# Mutating a nanobody against a DUF4242 domain

The target is a DUF4242 domain-containing protein from a Chloroflexota bacterium.

Target sequence: MARFMCESYPIGIERNQLAATVDNAREIAAEMRAAGVLVNLLSSTFVPADDALFCVVEAPSDAEVISLGKRSGLQFAHVVEAFDVSTEAQTSRRE

Starting nanobody, numbered sequentially along the chain: QVQLVESGGGLVQPGRSLRLSCAASGYTVSEYLMAWYRQAPGKQRELVASIYITGKTSYADSVKGRFTISRDNGKNTVYLQMNSLKPEDTAVYYCNVGFSDYWGQGTQVTVSS

Folding the sequences together gives this model.
Amino acid sequence: MARFMCESYPIGIERNQLAATVDNAREIAAEMRAAGVLVNLLSSTFVPADDALFCVVEAPSDAEVISLGKRSGLQFAHVVEAFDVSTEAQTSRRE
Amino acid sequence: QVQLVESGGGLVQPGRSLRLSCAASGYTVSEYLMAWYRQAPGKQRELVASIYITGKTSYADSVKGRFTISRDNGKNTVYLQMNSLKPEDTAVYYCNVGFSDYWGQGTQVTVSS
Repeated sequence: MARFMCESYPIGIERNQLAATVDNAREIAAEMRAAGVLVNLLSSTFVPADDALFCVVEAPSDAEVISLGKRSGLQFAHVVEAFDVSTEAQTSRRE
Repeated sequence: QVQLVESGGGLVQPGRSLRLSCAASGYTVSEYLMAWYRQAPGKQRELVASIYITGKTSYADSVKGRFTISRDNGKNTVYLQMNSLKPEDTAVYYCNVGFSDYWGQGTQVTVSS
């Protein structure tokens, strides 16, 4: 399993529509896992200044990530392998 | 290559209804997010309605309760039923696959009081 940083650029989308799209992507990932395709949408963050949605996806290869992106409509324009470098600043910190 | 052909637009009075159609080739509409966008003169394109592969739908706040997106998998076609039309709905309407950058010519909807 590897982690991927995925970028998409939704234009003209309202916050509730974006949230609905991400929720649907999580459902699709769950259906893929039930069918034996190991893919997890770990996080999604929208940066309004750049009109950019950043997703962290865990999968065996980029093929599963690309498939999730196409099926969900997120249409990842950029998919690259990534590593978590914040061992002391992990999300388990109180924040 | 994707081909998406919009039809069903026209000039209508406020309060009337229109049904838009999007015939797709190169994609199977049940396997992707399908969406309707609209663009009024001098404005940015905006997402109006989405239908996900799960069958769930979402809408812009301005059209909730008035517009319904649907699909007919046998005809590989997506629809937008637009009820209670307002002058503010005047725009060119585009069918789209997800967040893709492929755009056809669209279909004009004009609601004139």

All structures and binding effects described here are computed predictions, not experimental measurements.

## The CDR2 and CDR3 loops

The first step mutates the binder's tyrosine 52 to threonine, and predicted binding falls far below that of the starting design. Tyr52, in CDR2, lies against Thr21 and Asn24 on a target helix and hydrogen-bonds to Thr21, including its backbone. With threonine, the model finds no reliable binding arrangement. Threonine keeps a hydroxyl but probably lacks the reach and surface of the ring. The starting sequence remains the working design.

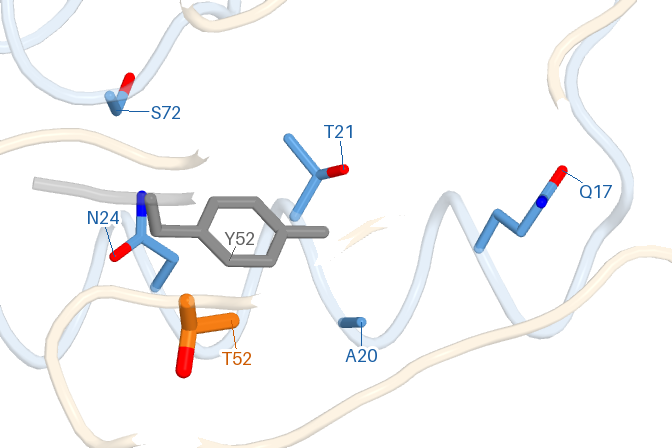
Tyrosine 52 to threonine near target Ala20, Thr21 and Asn24, with the old side chain gray, the new one orange and target residues blue. Here and below, any dashes link polar atoms that lie close in one sampled model; a bond that most other predictions lack is treated as absent in the text.

Mutating phenylalanine 99 to leucine, in CDR3, registers as a gain in predicted affinity. Phe99 rests on the target's Gly73, Leu74 and Gln75, whereas leucine touches only Gly73. Elsewhere, binder Leu33 loses contact with target Gly73, binder Ile53 leaves target Arg71, and binder Thr54 loses its hydrogen bond to target Asn24. These losses do not explain the gain, though a smaller hydrophobic side chain may sit more easily against the loop. Leu99 joins the working design.

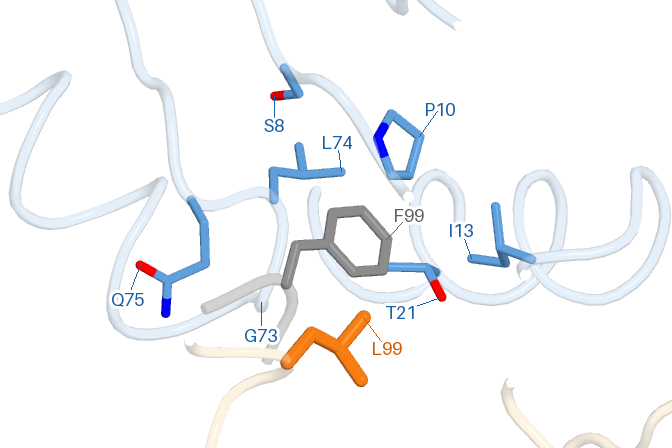
Phenylalanine 99 to leucine beside target Gly73, Leu74 and Gln75.

## CDR2 and the facing helix

Here is what tyrosine 52 to serine does: it sharply lowers predicted affinity. In the working design, the ring covers the target's Ala20, Thr21 and Asn24, and the residue hydrogen-bonds to Thr21. The serine variant cannot be placed with confidence. As with threonine, a hydroxyl on a short side chain seems a poor substitute for a ring, and Tyr52 stays.

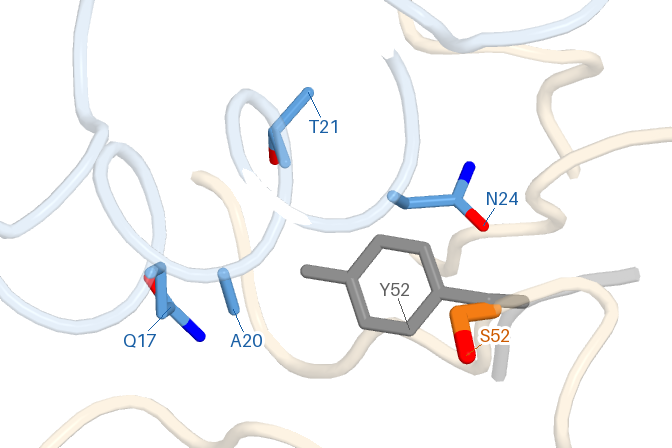
Tyrosine 52 to serine near target Ala20, Thr21 and Asn24.

Per the model, binding after lysine 56 to tyrosine moves steeply downward. The binder's Lys56 forms a salt bridge with Glu27, farther along the same target helix. Tyrosine has no positive charge to offer that carboxylate, which may be why no dependable complex emerges. The working design keeps its lysine.

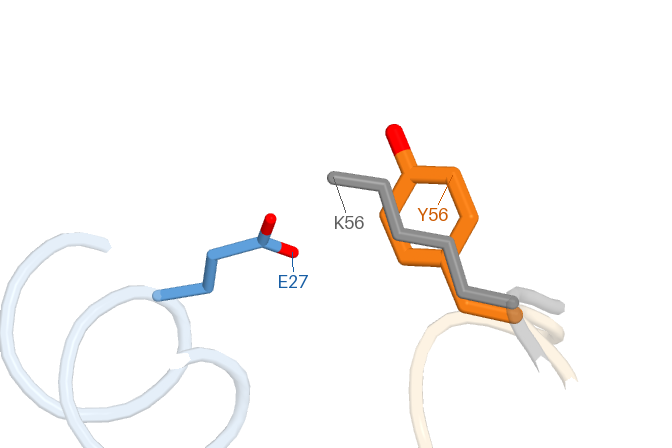
Lysine 56 to tyrosine beside target Glu27.

For isoleucine 53 to threonine, predicted affinity reads about level. The binder's Ile53 makes a hydrophobic contact with target Ile28. Threonine replaces it with a hydrogen bond to target Asn24, and the neighboring binder Thr54 gains contact with target Glu27. The exchange appears roughly even, suggesting that a compact side chain here can be either polar or nonpolar. The mutation is not carried forward.

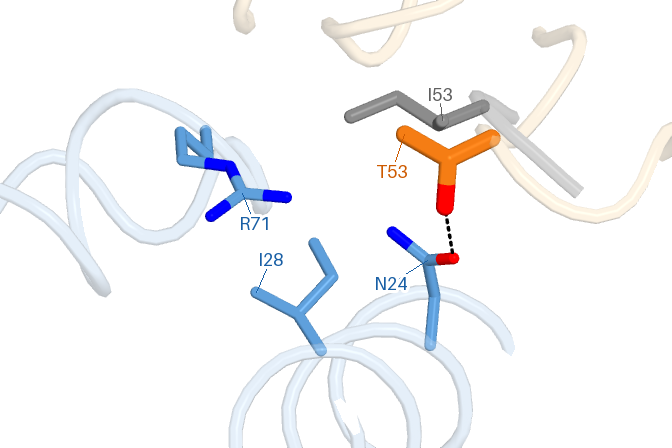
Isoleucine 53 to threonine near target Asn24, Ile28 and Arg71.

Changing tyrosine 52 to arginine greatly weakens the binder's predicted affinity. The ring's contacts with target Ala20, Thr21 and Asn24 give way to an uncertain complex. Arginine is long and can donate hydrogen bonds, so reach alone is evidently insufficient. A flexible, charged side chain probably suits this uncharged patch less well than an aromatic face does. Tyr52 is retained.

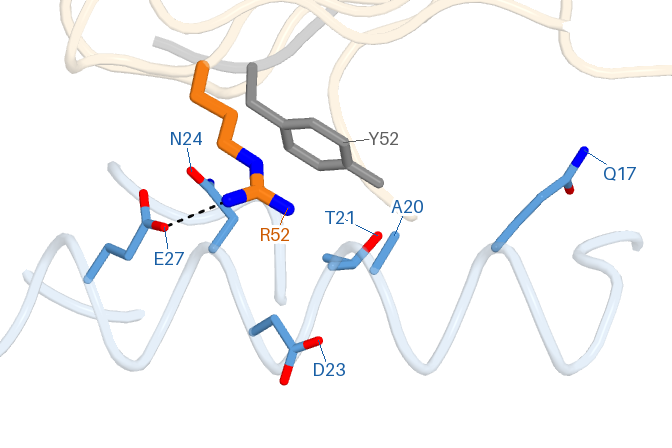
Tyrosine 52 to arginine, with target Ala20, Thr21, Asp23, Asn24 and Glu27.

Modelled binding after isoleucine 53 to tyrosine drops far below the working design. Isoleucine nestles against the target's Ile28, but the tyrosine variant settles into no convincing position. Since threonine is tolerated, the likelier problem is the ring's bulk rather than its hydroxyl. Ile53 stays.

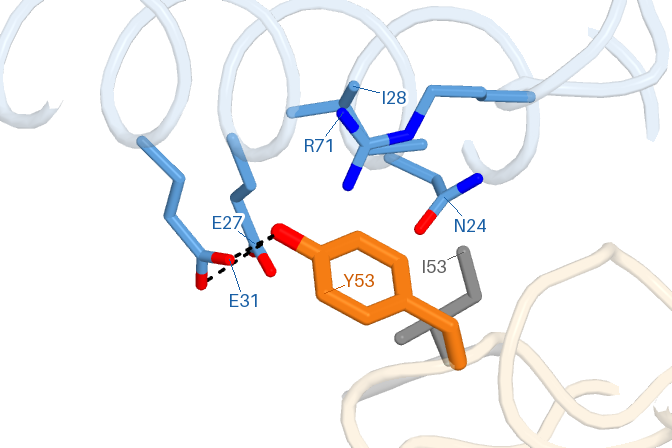
Isoleucine 53 to tyrosine among target Asn24, Glu27, Ile28 and Arg71.

## CDR3 and the target around Gly73

The mutation of glycine 98 to isoleucine comes back with a large predicted loss of affinity. The binder's Gly98 hydrogen-bonds through its backbone to target Gln75, and with isoleucine the model cannot locate the binder reliably. A hydrophobic side chain that branches right next to the backbone may crowd this contact or restrict the loop's shape. The mutation is dropped.

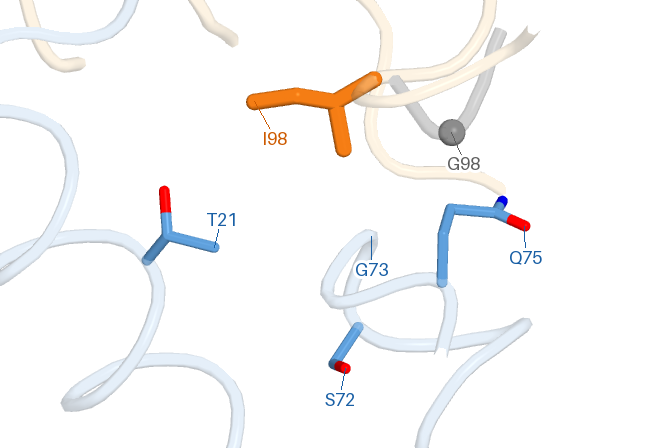
Glycine 98 to isoleucine, laid onto the earlier design's pose, near target Ser72, Gly73 and Gln75.

Here is the effect of glycine 98 to glutamate: it raises predicted affinity. The backbone hydrogen bond to target Gln75 survives, while the new side chain reaches Lys70 and Arg71 on a target helix and forms a salt bridge with Lys70. The position therefore has room for a side chain. Glutamate plausibly suits it because it is slim near the backbone and delivers a negative charge to a positive patch. The working design now carries Glu98 and Leu99.

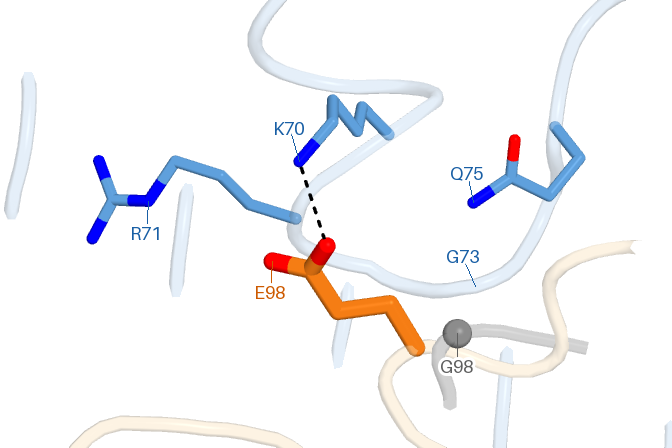
Glycine 98 to glutamate beside target Lys70, Arg71, Gly73 and Gln75.

According to the model, serine 100 to valine sends binding sharply downward. The binder's Ser100 only grazes target Gln75. Valine makes no consistent contact with the target, and the nanobody adopts a different pose. So slight a contact hardly explains the loss, and an effect on the shape of CDR3 is one possibility. Serine is kept.

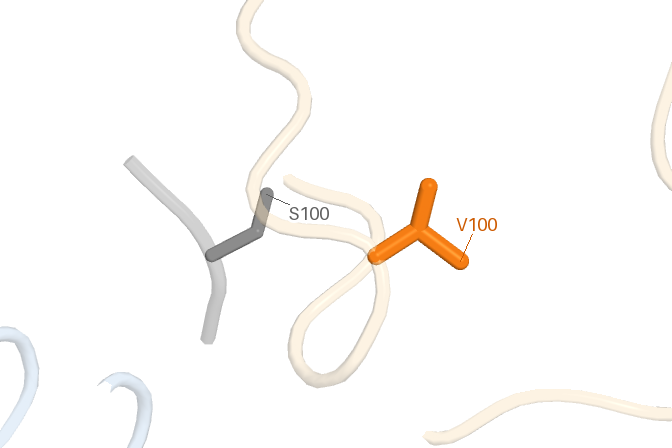
Serine 100 to valine, with the old binder laid onto the new pose and no target residue close enough to be drawn.

With leucine 99 to threonine, the affinity prediction is much worse. The binder's Leu99 lies against target Gly73, where the absence of a side chain leaves the backbone open to close approach. The threonine variant yields no trustworthy complex, perhaps because a shorter, more polar residue covers that spot poorly. Leu99 remains.

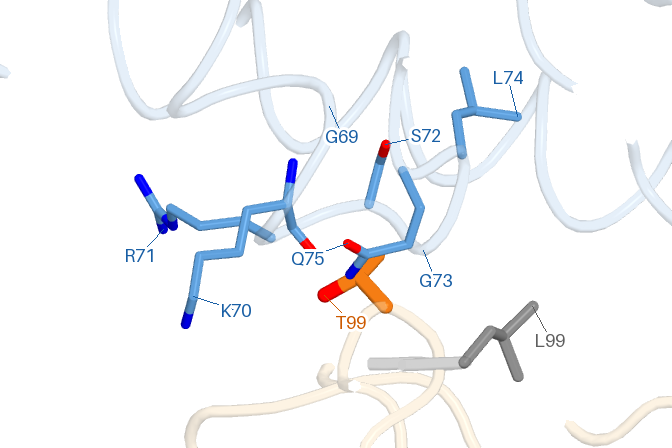
Leucine 99 to threonine, laid onto the earlier design's pose, near target Ser72, Gly73, Leu74 and Gln75.

## Both loops across the interface

Mutating serine 58 to tyrosine lowers this binder's predicted affinity by a wide margin. Ser58, in CDR2, just brushes the target's Gln17 and Ala20, and the tyrosine variant has no well-defined placement. A light contact need not mean spare room, and the ring may be too large to fit beside the helix. The working design keeps Ser58.

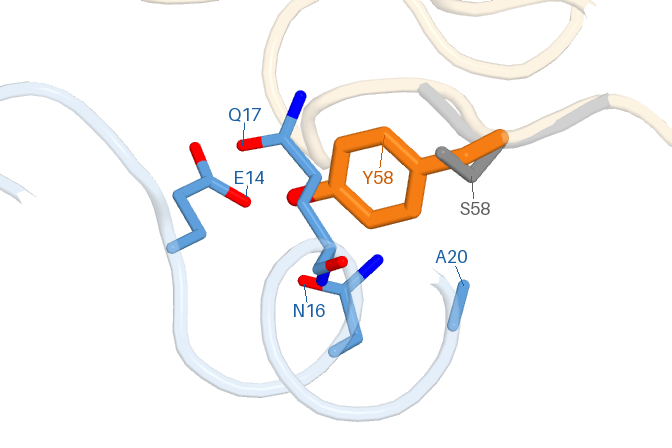
Serine 58 to tyrosine, laid onto the earlier design's pose, near target Asn16, Gln17 and Ala20.

In the model, binding after leucine 99 to asparagine declines steeply. Leucine's contact with target Gly73 is replaced by an unresolved binding arrangement. Asparagine is close to leucine in shape but ends in a polar amide, so the comparison suggests that hydrophobic character matters here. The mutation is set aside.

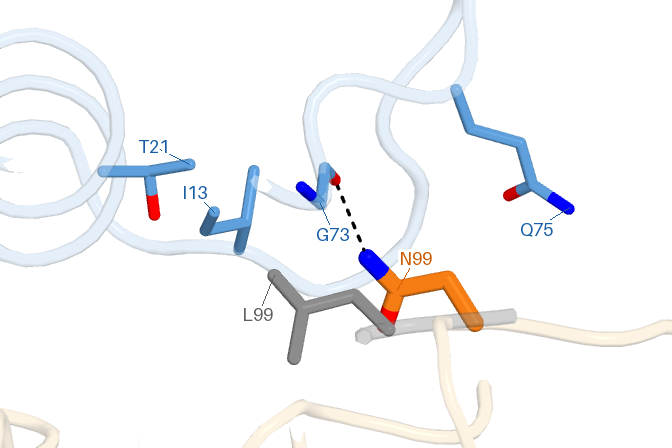
Leucine 99 to asparagine near target Ile13, Thr21, Gly73 and Gln75.

Glutamate 98 to tyrosine also registers a large fall in computed affinity. The binder's Glu98 touches target Lys70 and Arg71, pairs its charge with Lys70 and holds Gln75 through its backbone. With tyrosine, the model reaches no firm arrangement. Losing the charge is unlikely to be the whole story, because uncharged glycine supports a complex. Like isoleucine, tyrosine may bring bulk that the site cannot accept. Glu98 stays.

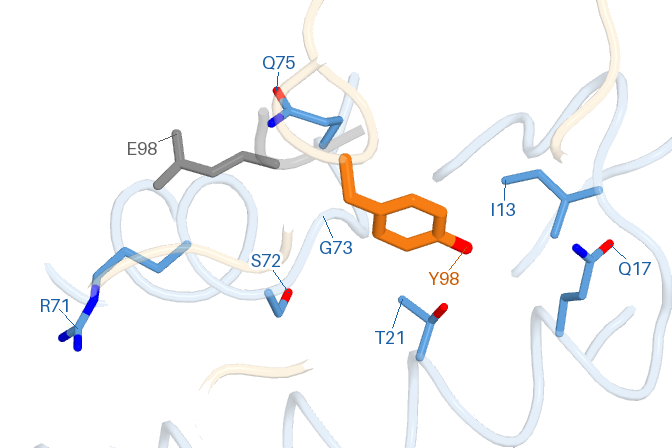
Glutamate 98 to tyrosine, laid onto the earlier design's pose, near target Arg71, Ser72, Gly73 and Gln75.

As for leucine 99 to tyrosine, it cuts predicted affinity severely. Leucine sits against target Gly73, while the tyrosine variant cannot be docked convincingly. Phenylalanine is accommodated in the starting design, so a ring is not excluded in itself. The added hydroxyl may be too long or too polar, although position 98 has also changed since that comparison. Leucine is retained.

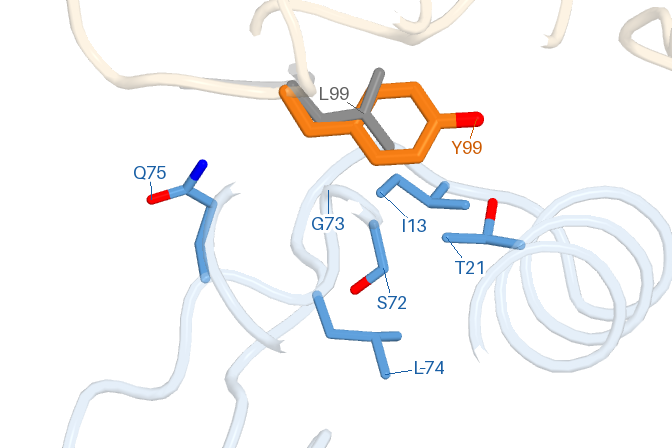
Leucine 99 to tyrosine, laid onto the earlier design's pose, near target Ile13, Gly73, Leu74 and Gln75.

Per the model, binding after tyrosine 52 to phenylalanine moves upward. The ring still covers the target's Ala20, Thr21 and Asn24, but hydrogen bonding to Thr21 disappears. Elsewhere, binder Asp61 no longer presses against target Glu14, a residue of like charge. Together with the threonine, serine and arginine results, this points to the ring as the essential feature. The hydroxyl may cost more to remove from water than its hydrogen bonds repay. Phe52 enters the working design.

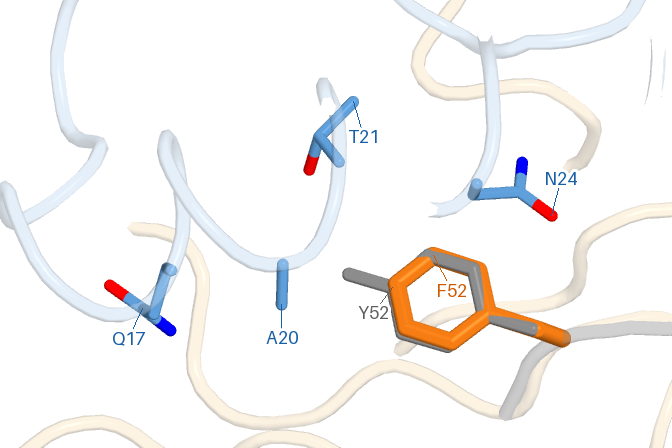
Tyrosine 52 to phenylalanine against target Gln17, Ala20, Thr21 and Asn24.

## The assembled interface

The best design combines tyrosine 52 to phenylalanine, glycine 98 to glutamate and phenylalanine 99 to leucine. It is predicted to bind far better than the starting nanobody, and its interface is modelled with confidence.

Final sequence: QVQLVESGGGLVQPGRSLRLSCAASGYTVSEYLMAWYRQAPGKQRELVASIFITGKTSYADSVKGRFTISRDNGKNTVYLQMNSLKPEDTAVYYCNVELSDYWGQGTQVTVSS

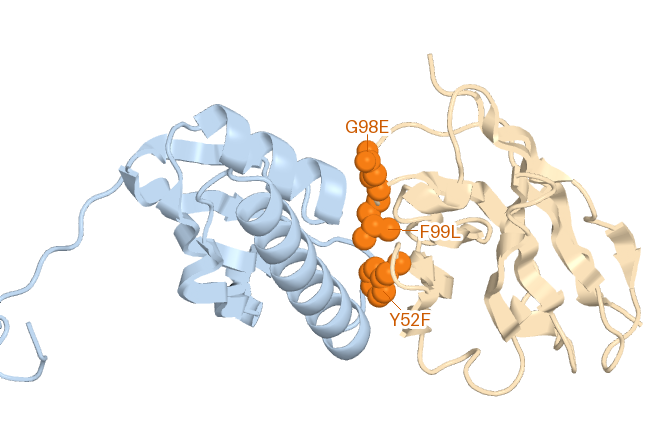
The whole final complex, with the target pale blue, the binder pale orange and the side chains that differ from the start as orange spheres.

In CDR2, the predictions favor an aromatic ring at binder position 52, preferably phenylalanine, over the target's Ala20, Thr21 and Asn24. They also favor lysine at 56, opposite target Glu27. In CDR3, they favor glutamate at 98, pairing with target Lys70 while its backbone holds Gln75, and a moderately sized nonpolar residue at 99, with leucine the best tried against target Gly73.

Other contacts persist from the start but are untested by mutation. Binder Gln44 touches target Ile11, and binder Leu47 lies against Ile13 and Gln17 with backbone hydrogen bonds to Gly12 and Gln17. The backbones of binder Tyr59 and Asp61 hydrogen-bond to target Asn16 and Glu14, respectively.

The predictions argue against short polar residues or arginine at binder position 52, bulky residues at 98, and polar groups at 99. Position 53 accepts compact isoleucine or threonine, but tyrosine fares badly there, as it does at 56 and 58. Even at the edge of the interface, the model prefers the small serines at 58 and 100 to the larger replacements tried.